Client: The target is a cytosolic protein from Bacillaceae: MERDIHSGYNDLKQVEIEMFVETAEKMVGQATMSLDRDMLEGAKQAIANAHDQLSRARRQATGVDEEFLSHYEQKLAKAEHQLNEALR

The starting minibinder is: SVTLFHDKRKGTFHISVDLDGEEFWFRLSERDYRELKRFARRNALGIQIMESEKKGVILIHVEMSDEAARRALEIIAEAGVEPMYRVPDLAAQ

Predicted structure:
Amino acid sequence: MERDIHSGYNDLKQVEIEMFVETAEKMVGQATMSLDRDMLEGAKQAIANAHDQLSRARRQATGVDEEFLSHYEQKLAKAEHQLNEALR
Amino acid sequence: SVTLFHDKRKGTFHISVDLDGEEFWFRLSERDYRELKRFARRNALGIQIMESEKKGVILIHVEMSDEAARRALEIIAEAGVEPMYRVPDLAAQ
């Protein structure tokens, strides 16, 4: 399982997860401020996309840091909760 | 969907293509990166482009139809780019 090759993939995959989750957080923040219908729908899609990426990372995880995944899953759950509260 | 990577620290370019629940990874020349970036932007579904820079890596993620993602794989193959890494289902599927 090497080594530099697998390490390179894991680094890029982690950066990718960060982008998806942080994008979802930003879109939720913007949507909850505006309550614009299109922005709320975009935030829902961003949440779904981030969930897909985290789910794939867990299914493919050999060498993926559990603390990393849990941290970003928690960040995403908080953003999802914020969005759900705004939709009430 | 596709994700383009420009690692500015290492001077490398990559693309991952997600099709049918599998990821295909390729290392690209700068020329191929630019061509695939242009292709991906033309084939984005609505506003489904995400662009970010983290730790010196520029990422561009584009949601596209399965047909468009399959076309991206054809472009990669026509350019003579070989799969460099297949993130295997590392036995953990």

Consultant: Every structure, gain, loss and neutral result here is a computational estimate rather than a measurement.

Client: How is the thermodynamic favourability of binding affected by valine in place of both Met84 and Tyr85, and histidine in place of Val87, in the binder?

Consultant: It is predicted to be about the same, so the start remains the working design. Both new valines meet target Ile5, but positions 85 and 87 give up target Tyr9, and 87 also leaves target Gln60.

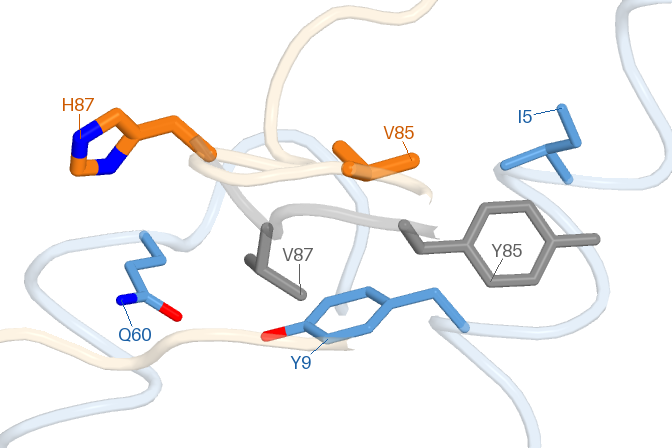
Valine 85 and histidine 87 with target Ile5, Tyr9 and Gln60; old side chains are gray, new ones orange and target residues blue. These views use one predicted model apiece and draw its polar contacts as dashes; the text goes by what most predictions agree on, which may be fewer bonds.

Client: How's binding affected by alanine in place of His14 and methionine in place of Tyr85?

Consultant: Very positively, by prediction; this becomes the working design. Both positions lose contact, but the binder shifts, gaining hydrogen bonds from Ser1 to target Arg56 and Gln48 to target Asn49. That repositioning may explain the gain.

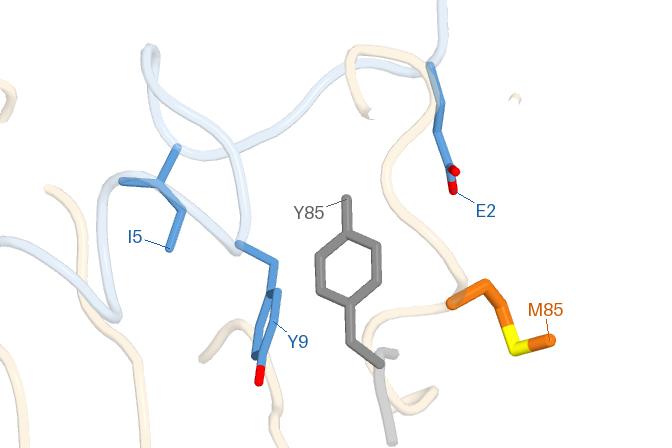
Methionine in place of Tyr85, with target Ile5 and Tyr9.

Client: Does binding survive aspartate in place of Glu23 and phenylalanine in place of Leu90 intact?

Consultant: No, it is predicted to weaken greatly. The shorter acid keeps its salt bridge to target Lys13 and adds one to target Arg56, but loses its hydrogen bond to target Gln60. Phe90 makes little contact, and the binder's Ser1 and Gln48 bonds disappear.

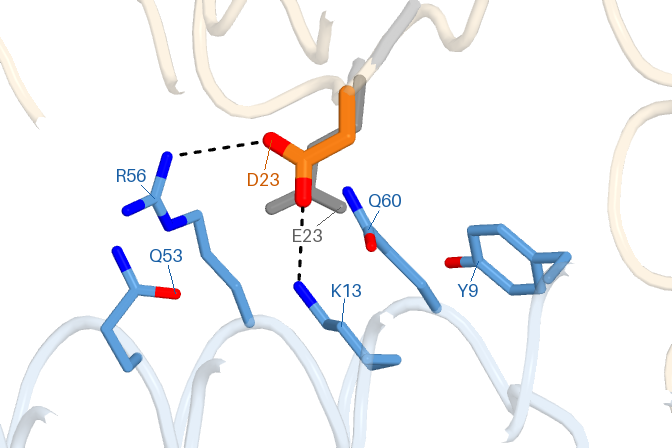
Aspartate in place of Glu23, with target Lys13, Arg56 and Gln60.

Client: Is the version with lysine in place of Thr3, valine in place of Ser52 and glutamate in place of Pro88 better than the working design?

Consultant: No, it's a far poorer binder in the prediction. Lys3 pairs with target Glu16, which threonine only grazes, and Val52 retains target Met19, but the shifted binder again loses its Ser1 and Gln48 bonds.

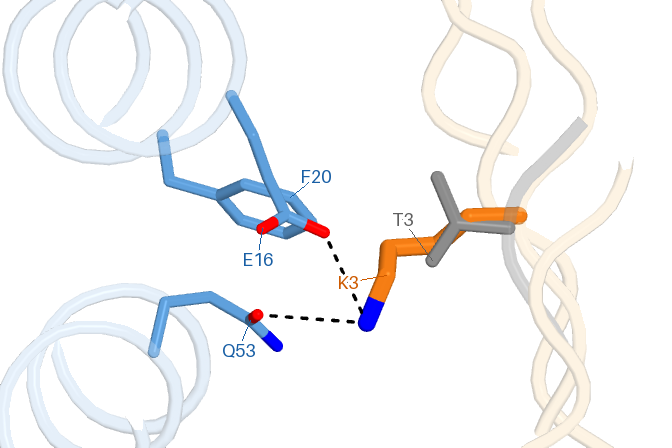
Lysine in place of Thr3, with target Glu16, Phe20 and Gln53.

Client: What happens to binding favourability with isoleucine in place of Val57, tyrosine in place of His61 and phenylalanine in place of Met85?

Consultant: Its computed value drops sharply. Position 57 trades target Met19 for Leu12, Tyr61 keeps target Phe20, and Phe85 reaches target His6 and Tyr9. Lost contacts with target Arg56 may contribute.

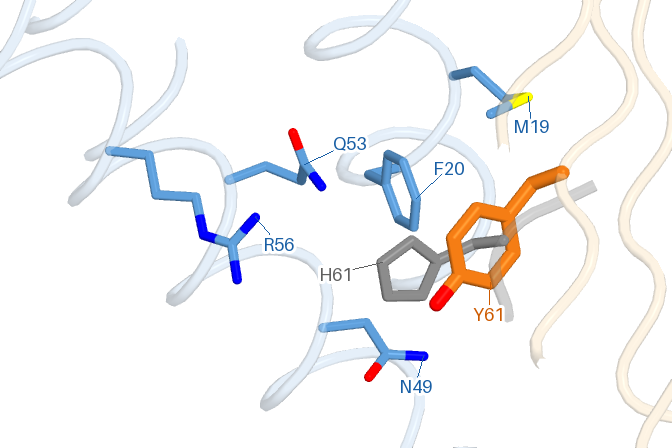
Tyrosine in place of His61, with target Phe20 and Asn49.

Client: How's binding affected by histidine in place of Ala14 and glycine in place of Ser52?

Consultant: Negatively, as modelled. Histidine regains target Leu12, but glycine, lacking a side chain, hardly reaches target Met19, and binder Lys55 stops resting there too. Uncovering that methionine may be costly.

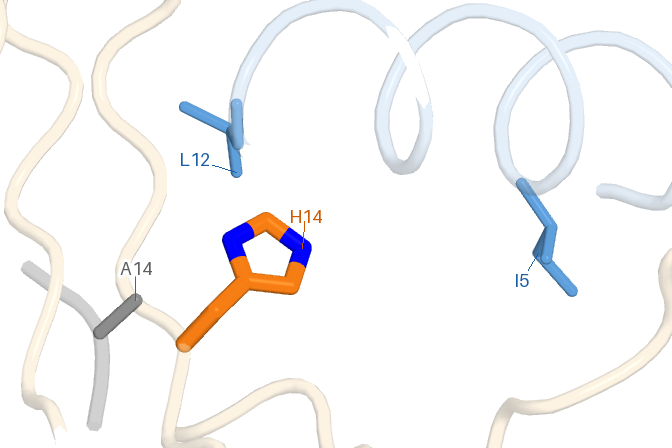
Histidine in place of Ala14, with target Ile5 and Leu12.

Client: Does binding survive leucine in place of both Lys10 and Ala14, tyrosine in place of Thr12 and methionine in place of His61?

Consultant: No, predicted binding weakens greatly. Positions 10 and 12 stay off the interface, Leu14 meets target Leu12 and Met61 retains target Phe20. The binder shifts and sheds contacts with target Arg56, a possible cause.

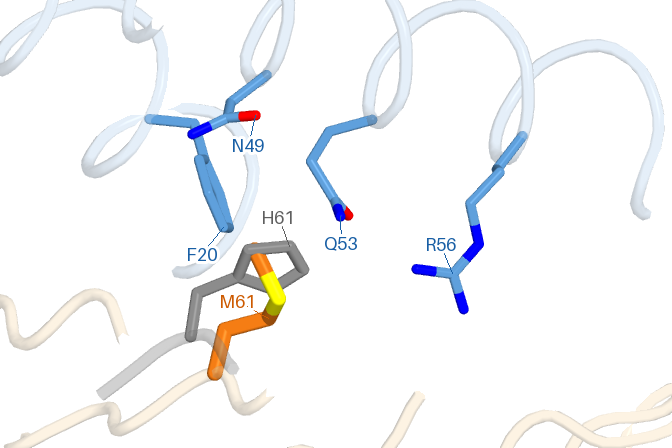
Methionine in place of His61, with target Phe20 and Asn49.

Client: Do glutamine in place of Ser1 and asparagine in place of Met50 make a better binder?

Consultant: No, a poorer one is expected. Met50 covers target Met19, Phe20 and Thr23, whereas the shorter, polar asparagine holds none of them, probably sacrificing hydrophobic burial. Position 1 also loses its bond to target Arg56.

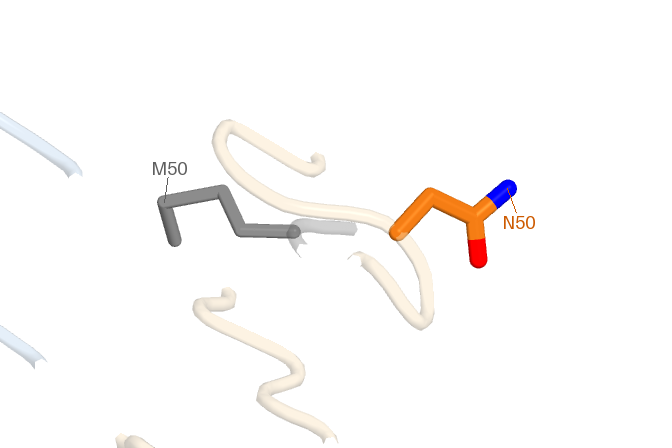
Asparagine in place of Met50, with the old binder laid onto the new pose.

Client: How does binding favourability respond to arginine in place of Ser1 and isoleucine in place of Ser52?

Consultant: It falls steeply in the prediction. Arg1 pairs with target Asp52, but puts positive charge beside target Arg56, possibly exchanging a hydrogen bond for repulsion. Ile52 keeps target Met19, while binder Met50 loses it.

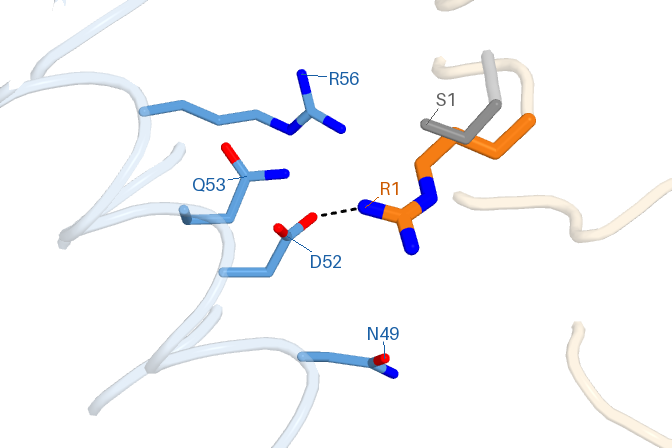
Arginine in place of Ser1, with target Asp52 and Arg56.

Client: How's binding affected by arginine in place of Ser16, asparagine in place of His61 and serine in place of Asp89?

Consultant: Very negatively, by computation. The arginine gains a salt bridge to target Glu16 but approaches the target's positive Lys13 and Arg56. Asn61 abandons target Phe20, and position 89 stays uninvolved. Repulsion and lost ring contact could both matter.

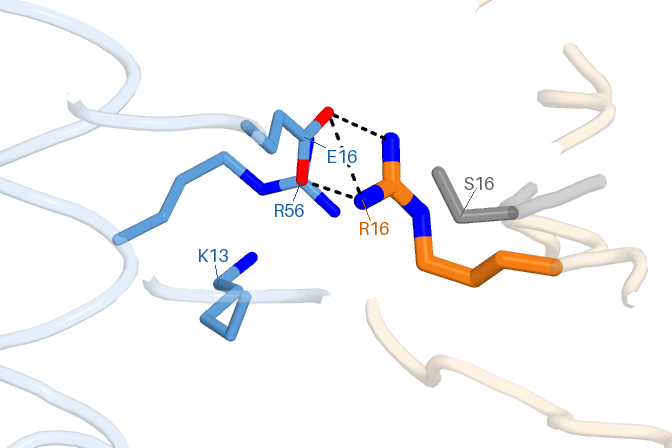
Arginine in place of Ser16, with target Lys13, Glu16 and Arg56.

Client: Does binding stay intact with valine in place of Met84, lysine in place of Met85 and histidine in place of Leu90?

Consultant: No, it is expected to weaken. Met84 lies against target Leu12, while the shorter valine only brushes target Ile5, which may explain the decline. Positions 85 and 90 remain disengaged, and binder Ser1 loses its bond.

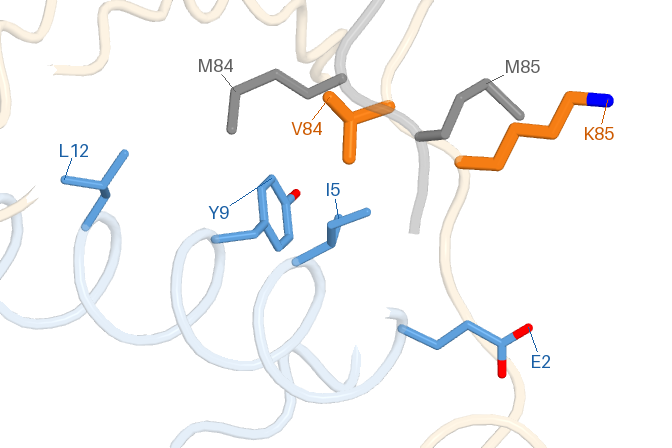
Valine 84 and lysine 85, with target Ile5, Tyr9 and Leu12.

Client: Is the binder better with alanine in place of Glu23 and isoleucine in place of Trp25?

Consultant: No, it's predicted to be far poorer. No reliable bound arrangement emerges, so the new contacts are unknown. In the working design, Trp25 spans target Tyr9, Leu12, Lys13 and Glu16, and Glu23 engages target Lys13 and Gln60, suggesting that one or both are anchors.

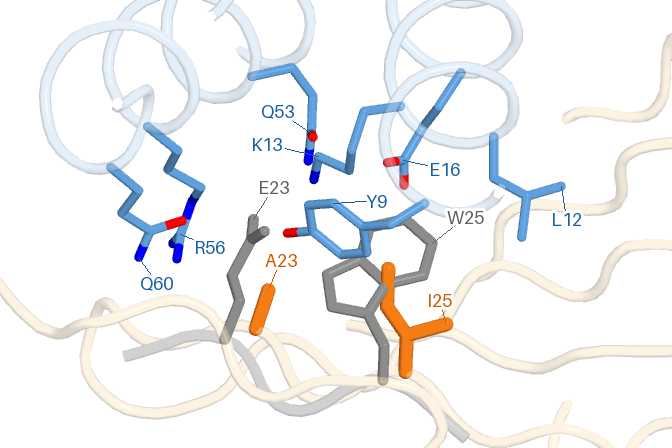
Alanine 23 and isoleucine 25, with target Tyr9, Leu12 and Lys13.

Client: How is binding favourability affected by methionine in place of Phe5, and tyrosine in place of both His61 and Met85?

Consultant: It goes up in the prediction, giving a new working design. Flexible Met5 adds Val15 to target Leu12 and Glu16, Tyr61 adds Asn49 to target Phe20, and Tyr85 skims target Ile5 and Tyr9. Tyr61 also appears in an earlier losing step, so context seems important.

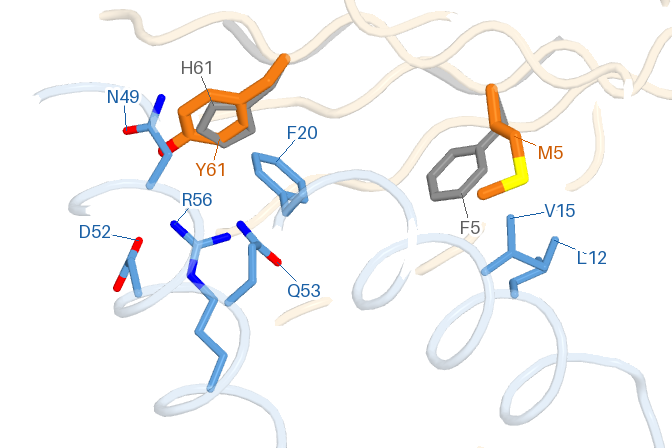
Methionine 5 and tyrosine 61, with target Val15, Phe20 and Asn49.

Client: How's binding affected by lysine in place of Leu45, isoleucine in place of Met50, asparagine in place of Ser52 and arginine in place of Met84?

Consultant: Very negatively, as modelled. Lys45 stays clear and Ile50 keeps methionine's partners, but Asn52 loosens from target Met19 and Arg84 leaves target Gly8, Tyr9 and Leu12. That largely nonpolar patch probably suits a charged side chain poorly.

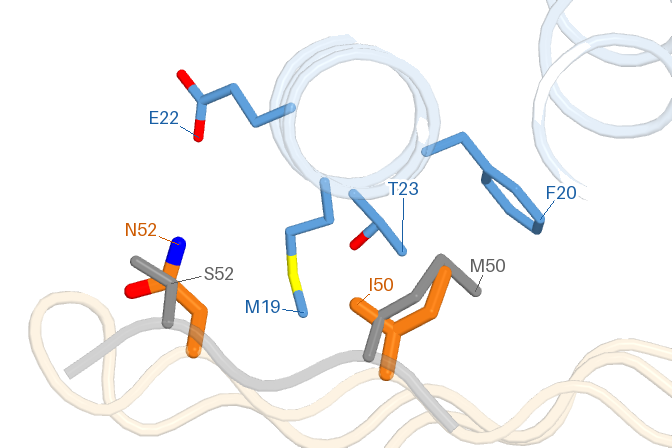
Isoleucine 50 and asparagine 52, with target Met19, Phe20 and Thr23.

Client: Does binding survive asparagine in place of Met5 and tyrosine in place of Gln48 intact?

Consultant: No, computed binding weakens greatly. Asn5 hydrogen-bonds to target Glu16 but releases target Leu12 and Val15. Tyr48 spreads over target Phe20, Met27, Ala46 and Asn49, without glutamine's bond to the last. The added surface apparently cannot compensate.

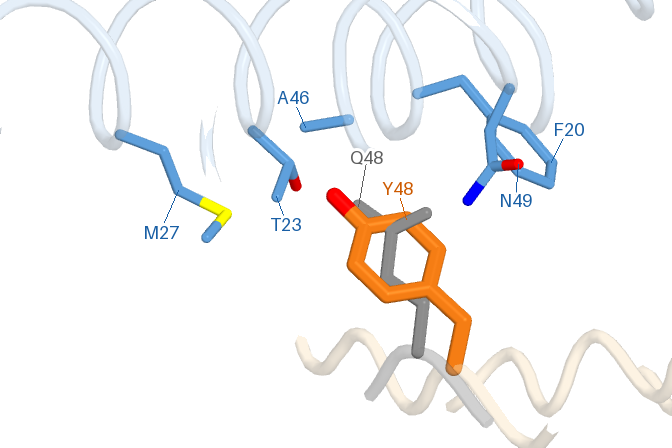
Tyrosine in place of Gln48, with target Phe20, Met27 and Asn49.

Client: Is the binder better with histidine in place of Ala14, leucine in place of Asp18, arginine in place of Gly46 and proline in place of Leu90?

Consultant: Yes, it's predicted to be better, and becomes the working design. Arg46 newly reaches target Gln45, and Pro90 settles against target Arg59 and Gln60. His14 retains target Leu12, and Leu18 touches target Arg56 without the former salt bridge. The wider footprint may help, though no change is isolated.

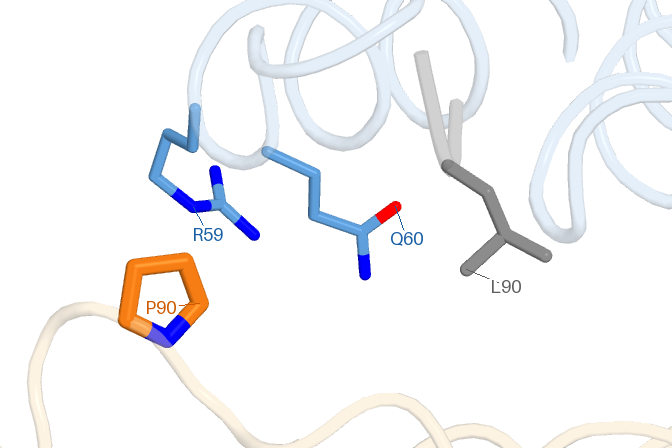
Proline in place of Leu90, with target Arg59 and Gln60 and the old binder laid onto the new pose.

Client: What happens to binding favourability with arginine in place of Val57, phenylalanine in place of Tyr61 and tryptophan in place of Met84?

Consultant: It is predicted to go down. All keep their partners, and Trp84 adds target Gly8 and Tyr9, so local contacts explain little. Arginine's charge may sit badly against the target's hydrophobic Val15 and Met19.

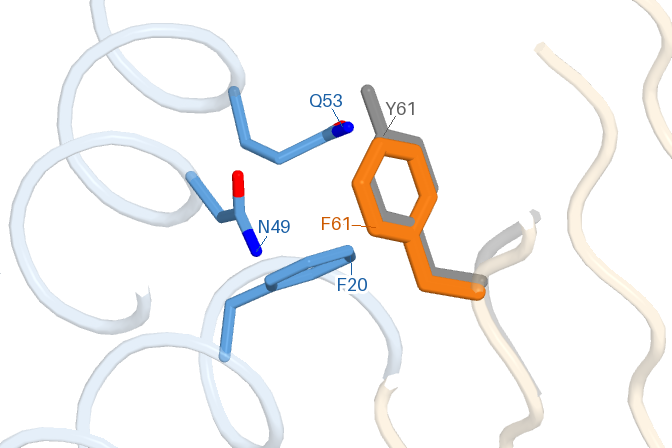
Phenylalanine in place of Tyr61, with target Phe20 and Asn49.

Client: How's binding affected by phenylalanine in place of Met5, aspartate in place of Ser52, asparagine in place of Lys55 and glycine in place of Tyr85?

Consultant: Very negatively, by prediction. Phe5 swaps target Val15 for Leu12, and Asp52 retains target Met19. Likelier costs are the loss of Lys55's salt bridges to target Glu18 and Glu22, and of Tyr85's hold on target Gly8, Tyr9 and Leu12.

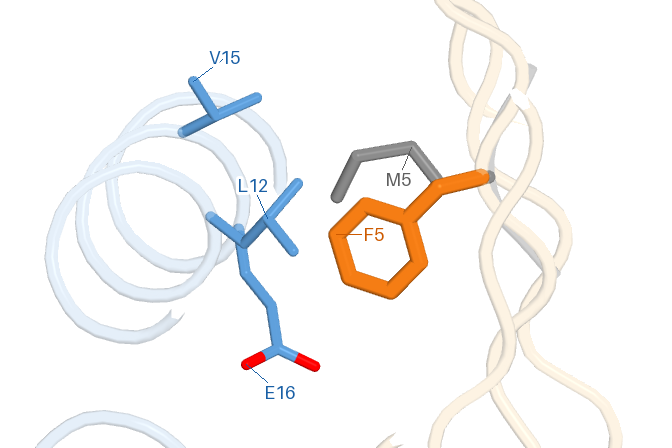
Phenylalanine in place of Met5, with target Leu12, Val15 and Glu16.

Client: Which design is best overall?

Consultant: The current working design, predicted to bind far better than the start: SVTLMHDKRKGTFHISVLLDGEEFWFRLSERDYRELKRFARRNALRIQIMESEKKGVILIYVEMSDEAARRALEIIAEAGVEPMYRVPDPAAQ

It carries Met5, Leu18, Arg46, Tyr61 and Pro90, with the original His14 and Tyr85 restored.

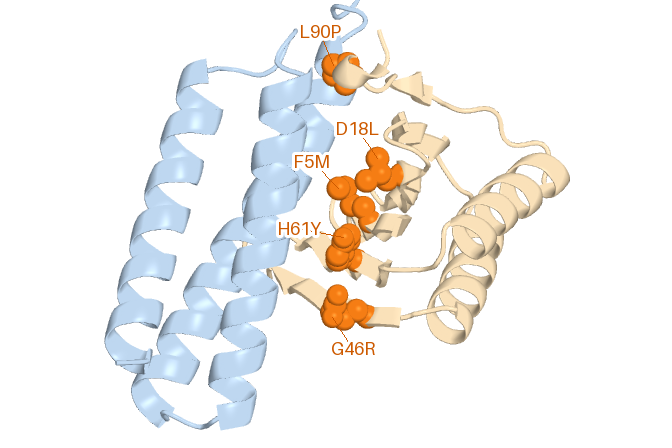
The final complex, with the target pale blue, the binder pale orange and side chains differing from the start as orange spheres.

Client: What does this target want from a binder?

Consultant: The predictions favour a sheet laying hydrophobic side chains against the target's helices. Binder Trp25, Met84 and Tyr85 cover the patch around target Tyr9 and Leu12, while binder Met5, Met50, Val57, Leu59 and Tyr61 cover target Val15, Met19 and Phe20. Around these, they favour matched polar groups: Glu23 for target Lys13, Lys55 for target Glu18 and Glu22, and Gln48 for target Asn49. Every replacement of binder Ser52 comes in a losing step.

Because changes come in groups, these preferences are inferences. On that footing, the predictions favour avoiding short polar residues at binder positions 5, 50 and 61, positive charge beside target Arg56, and trimming binder Glu23 and Trp25 together.